The target is a peptidylprolyl isomerase from Cafeteria roenbergensis.

Target sequence: MREALQAAADGGARGARSEELASATEFDTGAAFSVNTTFKPKRCSGQLASPGHRVRIHYVGKFVHDSKVFASSFHTGSVPYRMVLGDPSELEAWNVGIEGMCPNERRSIVSPWNMAYGAKGNAKVGVPPKADVKFFIELVSVSERPAPGFSHLAKSRSEDL

Starting nanobody, numbered sequentially along the chain: QVQLQESGGGLVQAGGSLRLSCAVSGSIFSIYSTDWYRQAPGKQRELVASLTRNGKTNYADSVKGRFTITRDNAKNTVYLQMNSLKPEDTAVYYCHASVPIGPLGDDDYHYWGQGTQVTVSS

Structure prediction before any mutation:
Amino acid sequence: MREALQAAADGGARGARSEELASATEFDTGAAFSVNTTFKPKRCSGQLASPGHRVRIHYVGKFVHDSKVFASSFHTGSVPYRMVLGDPSELEAWNVGIEGMCPNERRSIVSPWNMAYGAKGNAKVGVPPKADVKFFIELVSVSERPAPGFSHLAKSRSEDL
Amino acid sequence: QVQLQESGGGLVQAGGSLRLSCAVSGSIFSIYSTDWYRQAPGKQRELVASLTRNGKTNYADSVKGRFTITRDNAKNTVYLQMNSLKPEDTAVYYCHASVPIGPLGDDDYHYWGQGTQVTVSS
């Protein structure tokens, strides 16, 4: 669904999901990296989010200091974002915080800037330098097999022992 | 989604002026840039002017000094002020928005309006 500001503007059928995702209650852990499950289905069916596998997620990103939304998958037609888990080109906070999620599980991720956008930030997506951020994540699906070219990231690397 | 609606086109004599408007609605905060393109008959669509969310502008060489892109945040509207119009400026003008995909913005979605005709007579 759309982020809180956009949800107010749109009023559409999907606005409630963005607000629901972003409104999950959690303990304040400060600037340290933390991951909290905010919803987990009673039965976990299907592949867990594992390194090397393609995941589809919904997300809402907020700045820690003022809770202002800077990013949301609900603003682009509610199309889940697709990424390969563990790919070093993705956010470190996401690679760490999404691992082990069950399909339909929701988590909040509090990330210091050095695990997110770093000292430079990202001007294109509107993140200033050294911004501590918070993400609300919903796992939509996980690929049954590792993505082409990413088999080396799969848990079987650690299982080679 | 982002919706874009152009207006303000029409027929004008050479040397005249027009102001095009692009009304922007939907997921507005997601937009990185709002831009004007144009396409003359038999030619490829070309960038005319670009405006980023941080206010940076860029213009095609053929329109520098004559065209100005601006934004009114209160109205969610982007304007193209076109002065000293020439017959070669005759085209359909399109509003375009670029929206970063994902948290890093390595790729973009592109949204287009339906276009507005500008005809400059000699």
């Amino acid at each position: 669904m759309r982020e809180a500001l956009q949800a107010a503007a749109d009023g559409g059928a999907r606005g409630a999901r963005s607000e629901e995702l972003a409104s999950a209650t959690e303990f304040d852990t400060g600037a340290a990296f933390s991951v909290n499950t905010t919803f987990k289905p009673k039965r976990c069916s299907g592949q867990l989010a594992s390194p090397g596998h393609r995941v589809r997620i919904h997300y809402v990103g907020k700045f820690v200091h003022d809770s202002k939304v800077f990013a949301s998958s609900f603003h682009t037609g509610s199309v889940p974002y697709r990424m390969v888990l563990g790919d070093p080109s993705e956010l470190e906070a996401w690679n760490v915080g999404i691992e082990g999620m069950c399909p339909n599980e929701r988590r909040s991720i509090v990330s210091p800037w050095n695990m997110a956008y770093g000292a430079k930030g990202n001007a294109k997506v509107g993140v200033p330098p050294k911004a501590d951020v918070k993400f609300f994540i919903e796992l939509v699906s996980v690929s049954e097999r590792p993505a082409p070219g990413f088999s080396h990231l799969a848990k079987s690397r650690s299982e080679d022992l | 989604q982002v919706q874009l609606q152009e207006s303000g086109g029409g027929l004008v004599q050479a040397g005249g002026s027009l102001r095009l408007s692009c009304a922007v609605s939907g997921s507005i905060f997601s937009i990185y840039s709002t831009d004007w393109y144009r396409q003359a008959p038999g030619k490829q669509r070309e960038l005319v002017a670009s405006l980023t969310r941080n206010g940076k502008t860029n213009y095609a060489d053929s329109v520098k000094g004559r065209f100005t892109i601006t934004r009114d945040n209160a109205k969610n509207t982007v304007y193209l002020q076109m002065n000293s119009l020439k017959p070669e400026d005759t085209a359909v003008y399109y509003c375009h928005a670029s929206v970063p995909i994902g948290p890093l913005g390595d790729d973009d979605y592109h949204y287009w309006g339906q276009g507005t005709q500008v005809t400059v007579s000699s």

All structures and binding changes here are computed predictions, not laboratory measurements.

## Round 1

Problem: In the binder's CDR3 loop, I101 grazes target Y81, and G102 grazes target Y59, Y81 and V125. What does I101W+G102V do?

Solution: It is predicted to weaken binding greatly, and the starting design stays. The model cannot place the variant reliably. Both mutations add bulk, so crowding is a plausible cause.

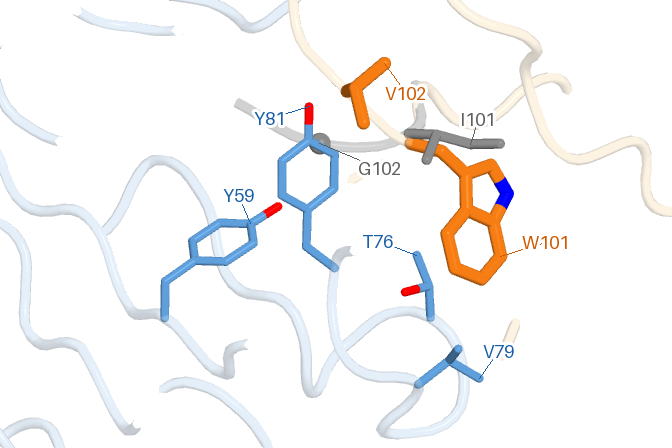
I101W+G102V overlaid on the earlier pose near target Y59, T76 and Y81, with old side chains gray, new ones orange and target residues blue. Each close-up shows one of several predicted models, with close polar atoms joined by dashes; the description keeps to bonds found in a majority of the models.

## Round 2

Problem: Binder S27 hydrogen-bonds to target H75, P100 rests on target K124 and V125, and Y111 brushes target T76. Binder P103 nestles against target Y81, L91 and W94, its backbone bonding to Y117. How does S27K+P100D+P103A+Y111F fare?

Solution: It scores far below the starting design and is dropped. No dependable pose emerges. Replacing both prolines may loosen CDR3 and remove nonpolar contact, though no mutation is tested alone.

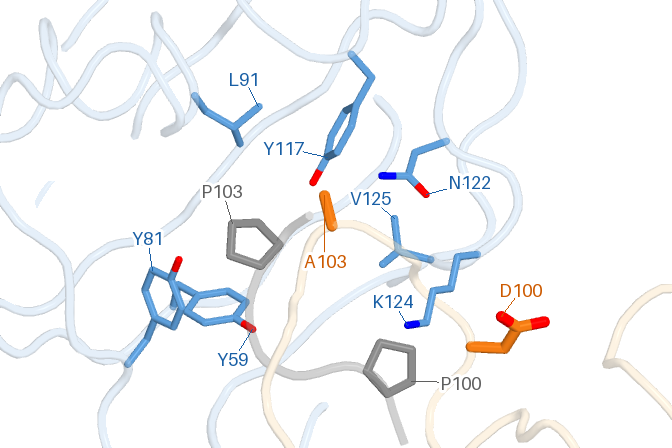
P103A and P100D overlaid on the earlier pose, with target Y81, L91, Y117, K124 and V125.

## Round 3

Problem: Binder F29, in CDR1, lies against target F70 and H75, while G102 sits lightly by target Y59, Y81 and V125. What follows from F29H+G102V?

Solution: The calculation strongly disfavors it, so the starting design remains. Its placement is uncertain. G102V is shared with round 1, which suggests that the loop needs glycine's small size or backbone freedom.

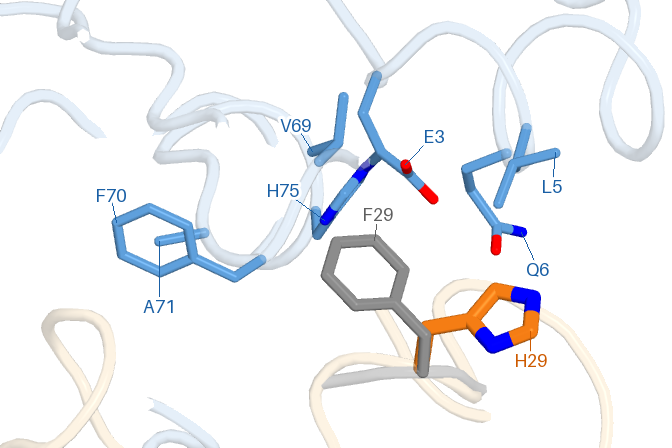
F29H overlaid on the earlier pose, beside target V69, F70 and H75.

## Round 4

Problem: In CDR1, binder F29 contacts target F70 and H75, and Y32 leans on target K124. What happens with F29T+Y32D?

Solution: The pair is predicted to strengthen binding and becomes the best design so far. T29 hydrogen-bonds to the backbone of target V69, D32 stays against target K124, and binder S30 now packs against target H75. The new bond and an acid beside lysine could each help.

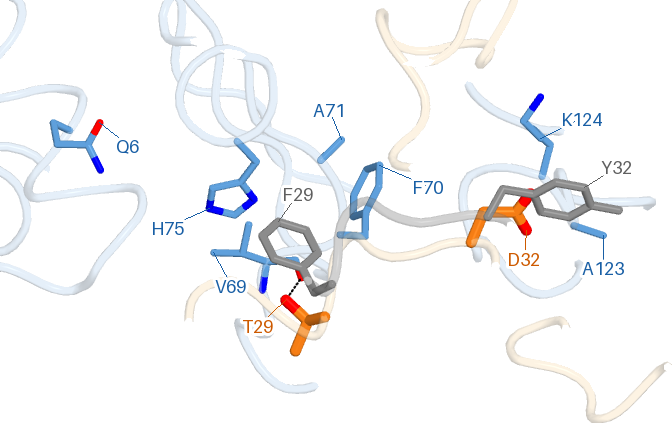
F29T+Y32D with target V69, F70, H75 and K124.

## Round 5

Problem: Binder D32 touches target K124, and V99 in CDR3 touches target T76. How does D32Y+V99A compare?

Solution: It is less likely to bind, by the model, and is set aside. Y32 still meets target K124, but A99 has no lasting contact, and binder T29 and S30 lose hydrogen bonds. Either the lost charge or the shorter side chain at 99 may be responsible.

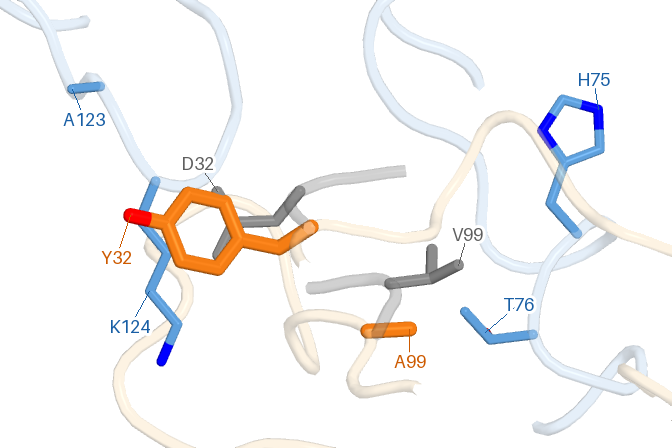
D32Y+V99A with target H75, T76, A123 and K124.

## Round 6

Problem: In CDR3, binder L104 rests on target Y117 and bonds through its backbone to target N122, while D106 skims target Y81. What is the effect of L104Y+D106R?

Solution: The calculation favors it, and both mutations are carried forward. Y104 spreads across target E90, L91 and Y117. R106 forms a salt bridge with target E90 and hydrogen-bonds to the target's S89 backbone. A broader side chain and a positive charge near E90 probably both suit this patch.

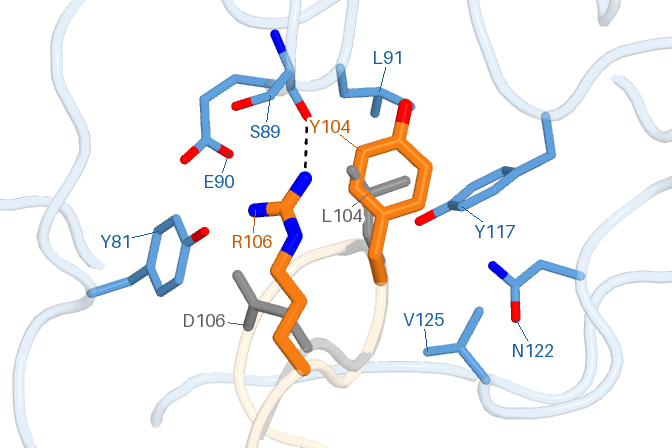
L104Y+D106R with target S89, E90, L91 and Y117.

## Round 7

Problem: Binder S30, in CDR1, hydrogen-bonds to target H75 and the F70 backbone. Binder Y109, in CDR3, covers target T76 and G77. Where does S30N+Y109I land?

Solution: It scores far below the best design so far and is discarded. N30 keeps only the bond to target H75, I109 reaches only target T76, and binder T29 loses its bond to target V69. Thinner contact in either loop could explain the drop.

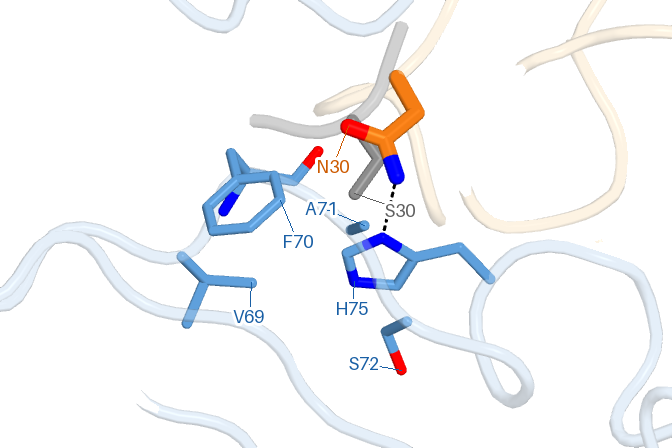
S30N with target V69, F70, S72 and H75.

## Round 8

Problem: Binder R53, in CDR2, bonds to the backbone of target K124 and touches G126. Binder Y104 lies across target E90, L91 and Y117. What does R53E+Y104F do?

Solution: It is predicted to be damaging and is not kept. F104 retains tyrosine's partners, whereas E53 makes no steady contact. That points toward R53E, since glutamate cannot donate a hydrogen bond to a backbone carbonyl as arginine can.

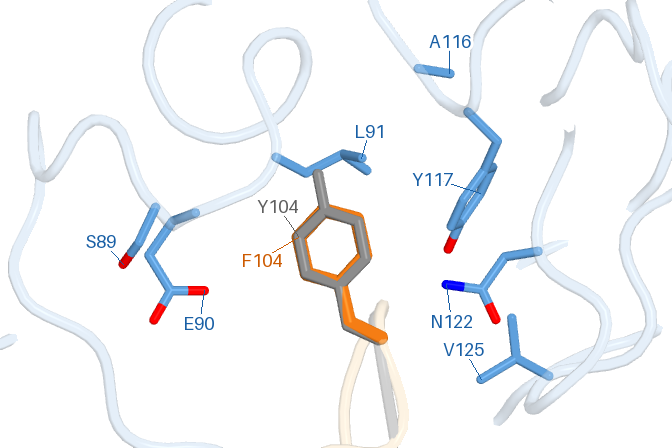
Y104F with target E90, L91 and Y117.

## Round 9

Problem: Binder G105 brushes target K124 and V125, R106 engages target S89 and E90, Y109 covers target T76 and G77, and Y111 bonds to the target's H75 backbone. How does G105D+R106S+Y109F+Y111G fare?

Solution: By the model, it is far less likely to bind, so it is dropped. Without a trustworthy pose the cause is unclear, although these CDR3 mutations remove the side chains behind a salt bridge and hydrogen bonds.

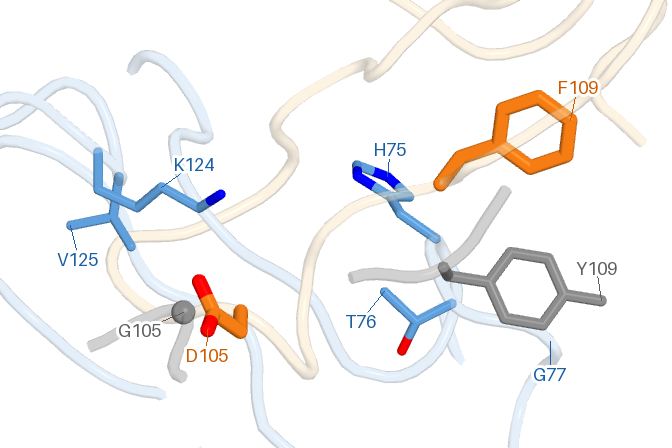
Y109F and G105D overlaid on the earlier pose, with target T76, G77, K124 and V125.

## Round 10

Problem: Binder S27 touches target H75. In CDR3, P103 meets target Y81, L91, W94 and Y117, Y104 meets target E90, L91 and Y117, and G105 skims target K124 and V125. What comes of S27H+P103A+Y104F+G105Y?

Solution: Predicted binding weakens sharply, and the set is rejected. The model finds no convincing arrangement. As in round 2, losing P103 is a suspect, but so is the bulk added at 105.

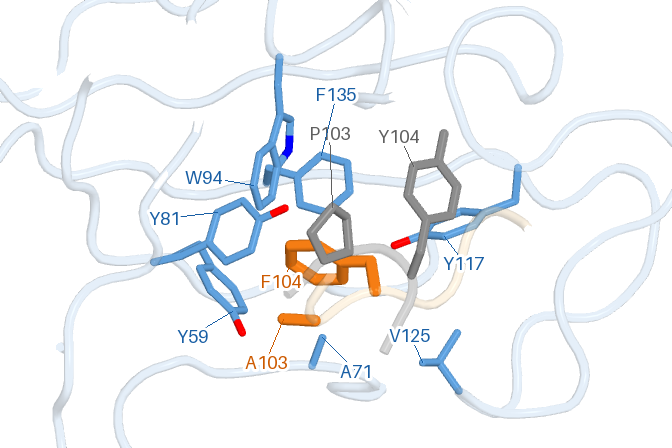
Y104F and P103A with target Y59, Y81, W94 and Y117.

## Round 11

Problem: Binder T29 touches target K68 and bonds to the V69 backbone, while binder I101 contacts target T76 and Y81. What does T29Q+I101V change?

Solution: It is predicted to be tolerated, scoring about level, and the best design so far stays. Q29 only grazes target V69 and H75, and V101 keeps target T76. The lost contacts therefore seem dispensable here.

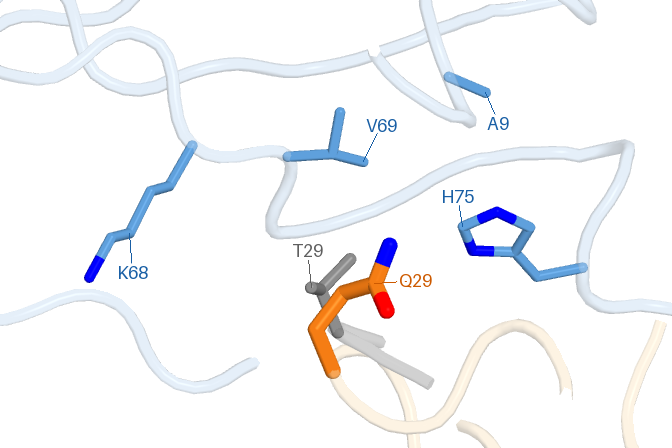
T29Q with target K68, V69 and H75.

## Round 12

Problem: Binder S30 hydrogen-bonds to target F70 and H75, and D32 now forms a salt bridge with target K124. Binder N54 (CDR2) and D107 (CDR3) have no stable target partners. How does S30N+D32F+N54D+D107E compare?

Solution: It is predicted to be advantageous, and all four mutations are carried forward. N30 packs against target F70 and H75, still bonding to H75, and F32 lies against target K124. Binder R53 gains a bond to the target's A123 backbone, and the G105 backbone gains one to target K124. Binder D54 and E107 stay unengaged.

The added packing and bonds may outweigh the lost salt bridge. Since S30N is acceptable in this setting, Y109I becomes the likelier culprit in round 7.

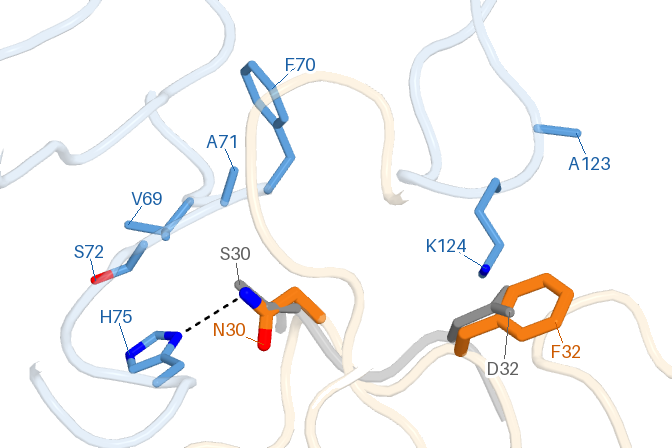
S30N and D32F with target F70, H75, A123 and K124.

## Round 13

Problem: Binder I101 rests on target T76, and Y104 on target E90, L91 and Y117. What happens with I101L+Y104H?

Solution: The pair is disfavored by the calculation and left behind. L101 keeps target T76. H104 gains hydrogen bonds to target S89, E90 and N122 but leaves Y117, and binder N30 slips off target F70. Packing may matter more at 104 than extra polar bonds.

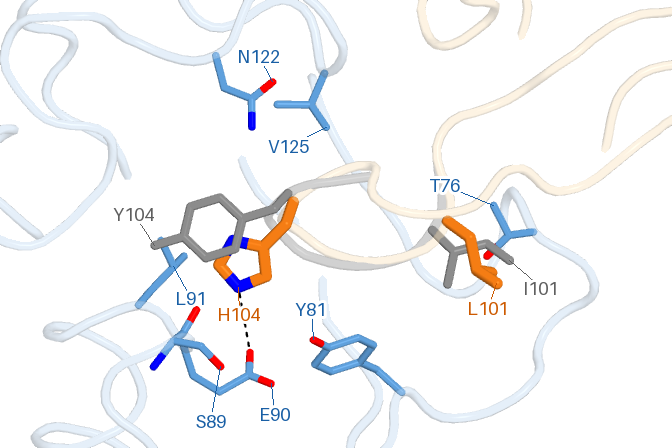
I101L+Y104H with target T76, S89, E90, L91 and N122.

## Round 14

Problem: Binder F32 leans on target K124, while R106 bonds to target S89 and pairs with E90. What is the effect of F32Y+R106D?

Solution: It is predicted to be highly damaging and is discarded. Y32 preserves the contact with target K124, but D106 holds nothing steadily. The charge reversal is the likely cause, as it removes the salt bridge and may repel target E90.

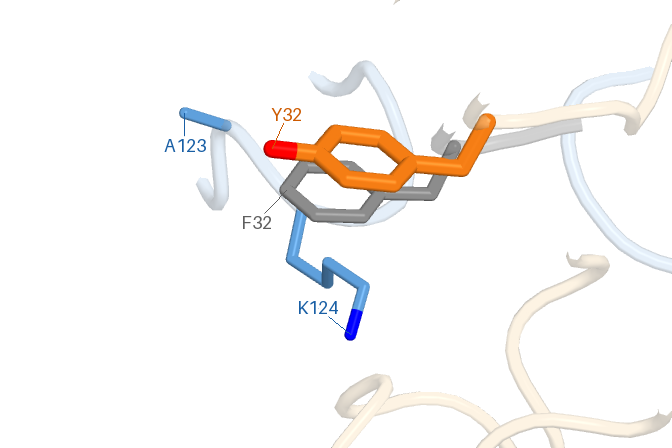
F32Y with target A123 and K124.

## Round 15

Problem: Binder S27 sits against target H75, and R106 engages target S89 and E90. Where does S27A+R106V land?

Solution: It scores below the best design so far, which stays. A27 still touches target H75, but V106 has no regular partner, and binder N30 loses target F70. Losing arginine appears costly even without an acid in its place.

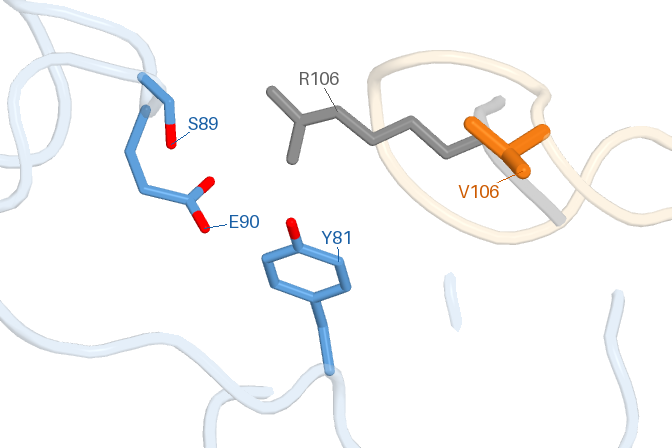
R106V with target Y81, S89 and E90.

## Round 16

Problem: Binder N30 contacts target F70 and H75, F32 contacts target K124, the G102 backbone bonds to target Y59, and R106 holds target S89 and E90. What does N30P+F32Y+G102N+R106K do?

Solution: The model expects much weaker binding, so none is kept. The pose shifts, and binder V99 and I101 leave target T76. P30, Y32 and N102 touch target F70, K124 and Y81 respectively, while K106 finds no lasting partner despite its charge. Proline at 30 or a side chain at 102 may reshape the loops.

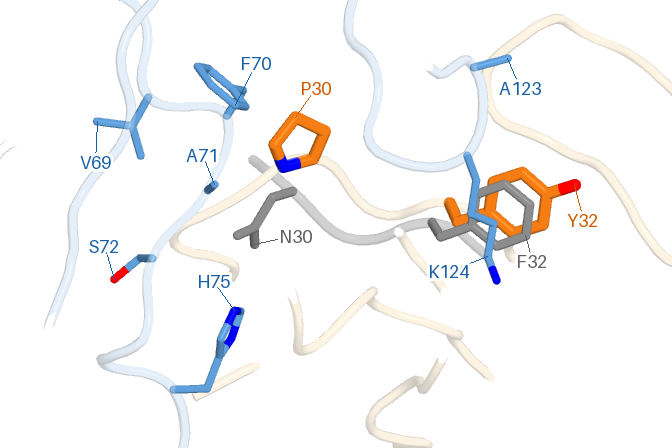
N30P and F32Y with target F70, H75 and K124.

## Round 17

Problem: Binder P100 lies on target K124 and V125, and Y109 on target T76 and G77. How does P100V+Y109F fare?

Solution: It is heavily disfavored by the calculation and dropped. V100 keeps only target K124, F109 scarcely reaches target T76, and binder V99 loses that threonine. Proline's rigidity, tyrosine's hydroxyl or both may help position CDR3.

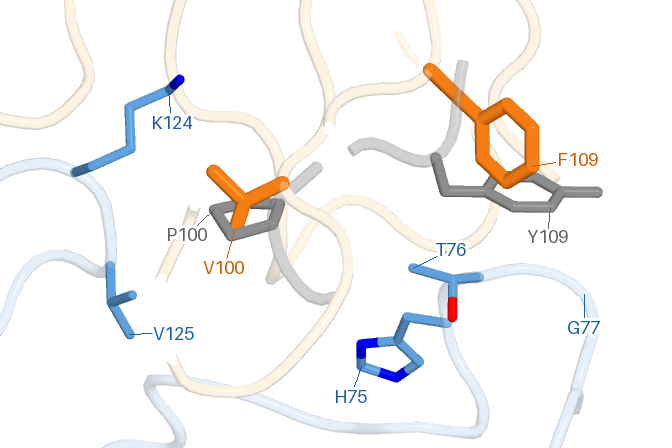
P100V+Y109F with target T76, G77, K124 and V125.

## Round 18

Problem: Binder F32 touches target K124, and Y104 covers target E90, L91 and Y117. What follows from F32S+Y104D?

Solution: Binding is predicted to weaken, and the pair is not adopted. S32 still meets target K124. D104 gives up the ring's packing and puts a negative charge near target E90, while binder R106 loses its bond to target S89. Repulsion and lost packing plausibly contribute.

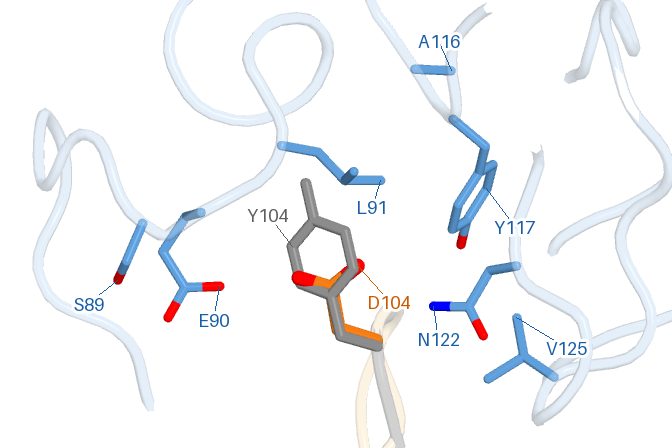
Y104D with target S89, E90, L91 and Y117.

## What the predictions favor

The best design overall comes from round 12 and scores far above the start, with a confidently predicted interface. Relative to the start, it carries F29T+S30N+Y32F+N54D+L104Y+D106R+D107E.

Final sequence: QVQLQESGGGLVQAGGSLRLSCAVSGSITNIFSTDWYRQAPGKQRELVASLTRDGKTNYADSVKGRFTITRDNAKNTVYLQMNSLKPEDTAVYYCHASVPIGPYGREDYHYWGQGTQVTVSS

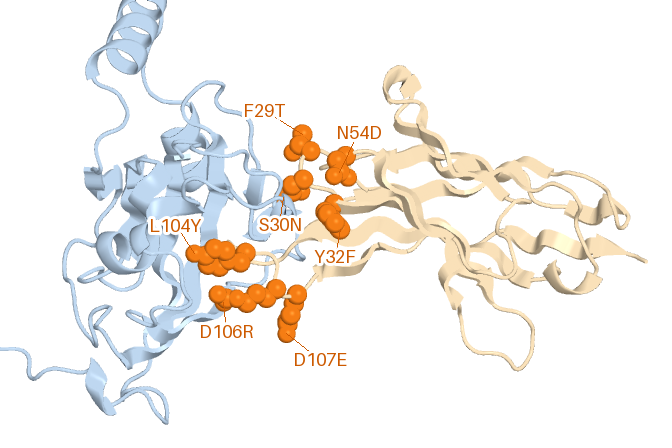
The final complex, with the target pale blue, the binder pale orange and side chains that differ from the start as orange spheres.

Because mutations always come in groups, preferences at single positions are inferences. CDR3 carries most of the modelled interface. The predictions favor binder P100 against target K124 and V125, P103 against target Y81, L91 and W94, and glycines at 102 and 105, whose backbones bond to target Y59 and K124. They also favor a tyrosine at 104 spanning target E90, L91 and Y117, an arginine at 106 pairing with target E90, and V99 and Y109 on target T76.

Around target K124, the favored binder offers F32 for packing, D108 for a salt bridge and R53 for bonds to the backbone. Near target H75, it offers a small polar side chain at 30, while position 29 seems more forgiving. The predictions argue against acids at binder positions 53, 104 and 106, bulk in place of the CDR3 glycines, and replacing the CDR3 prolines or Y109.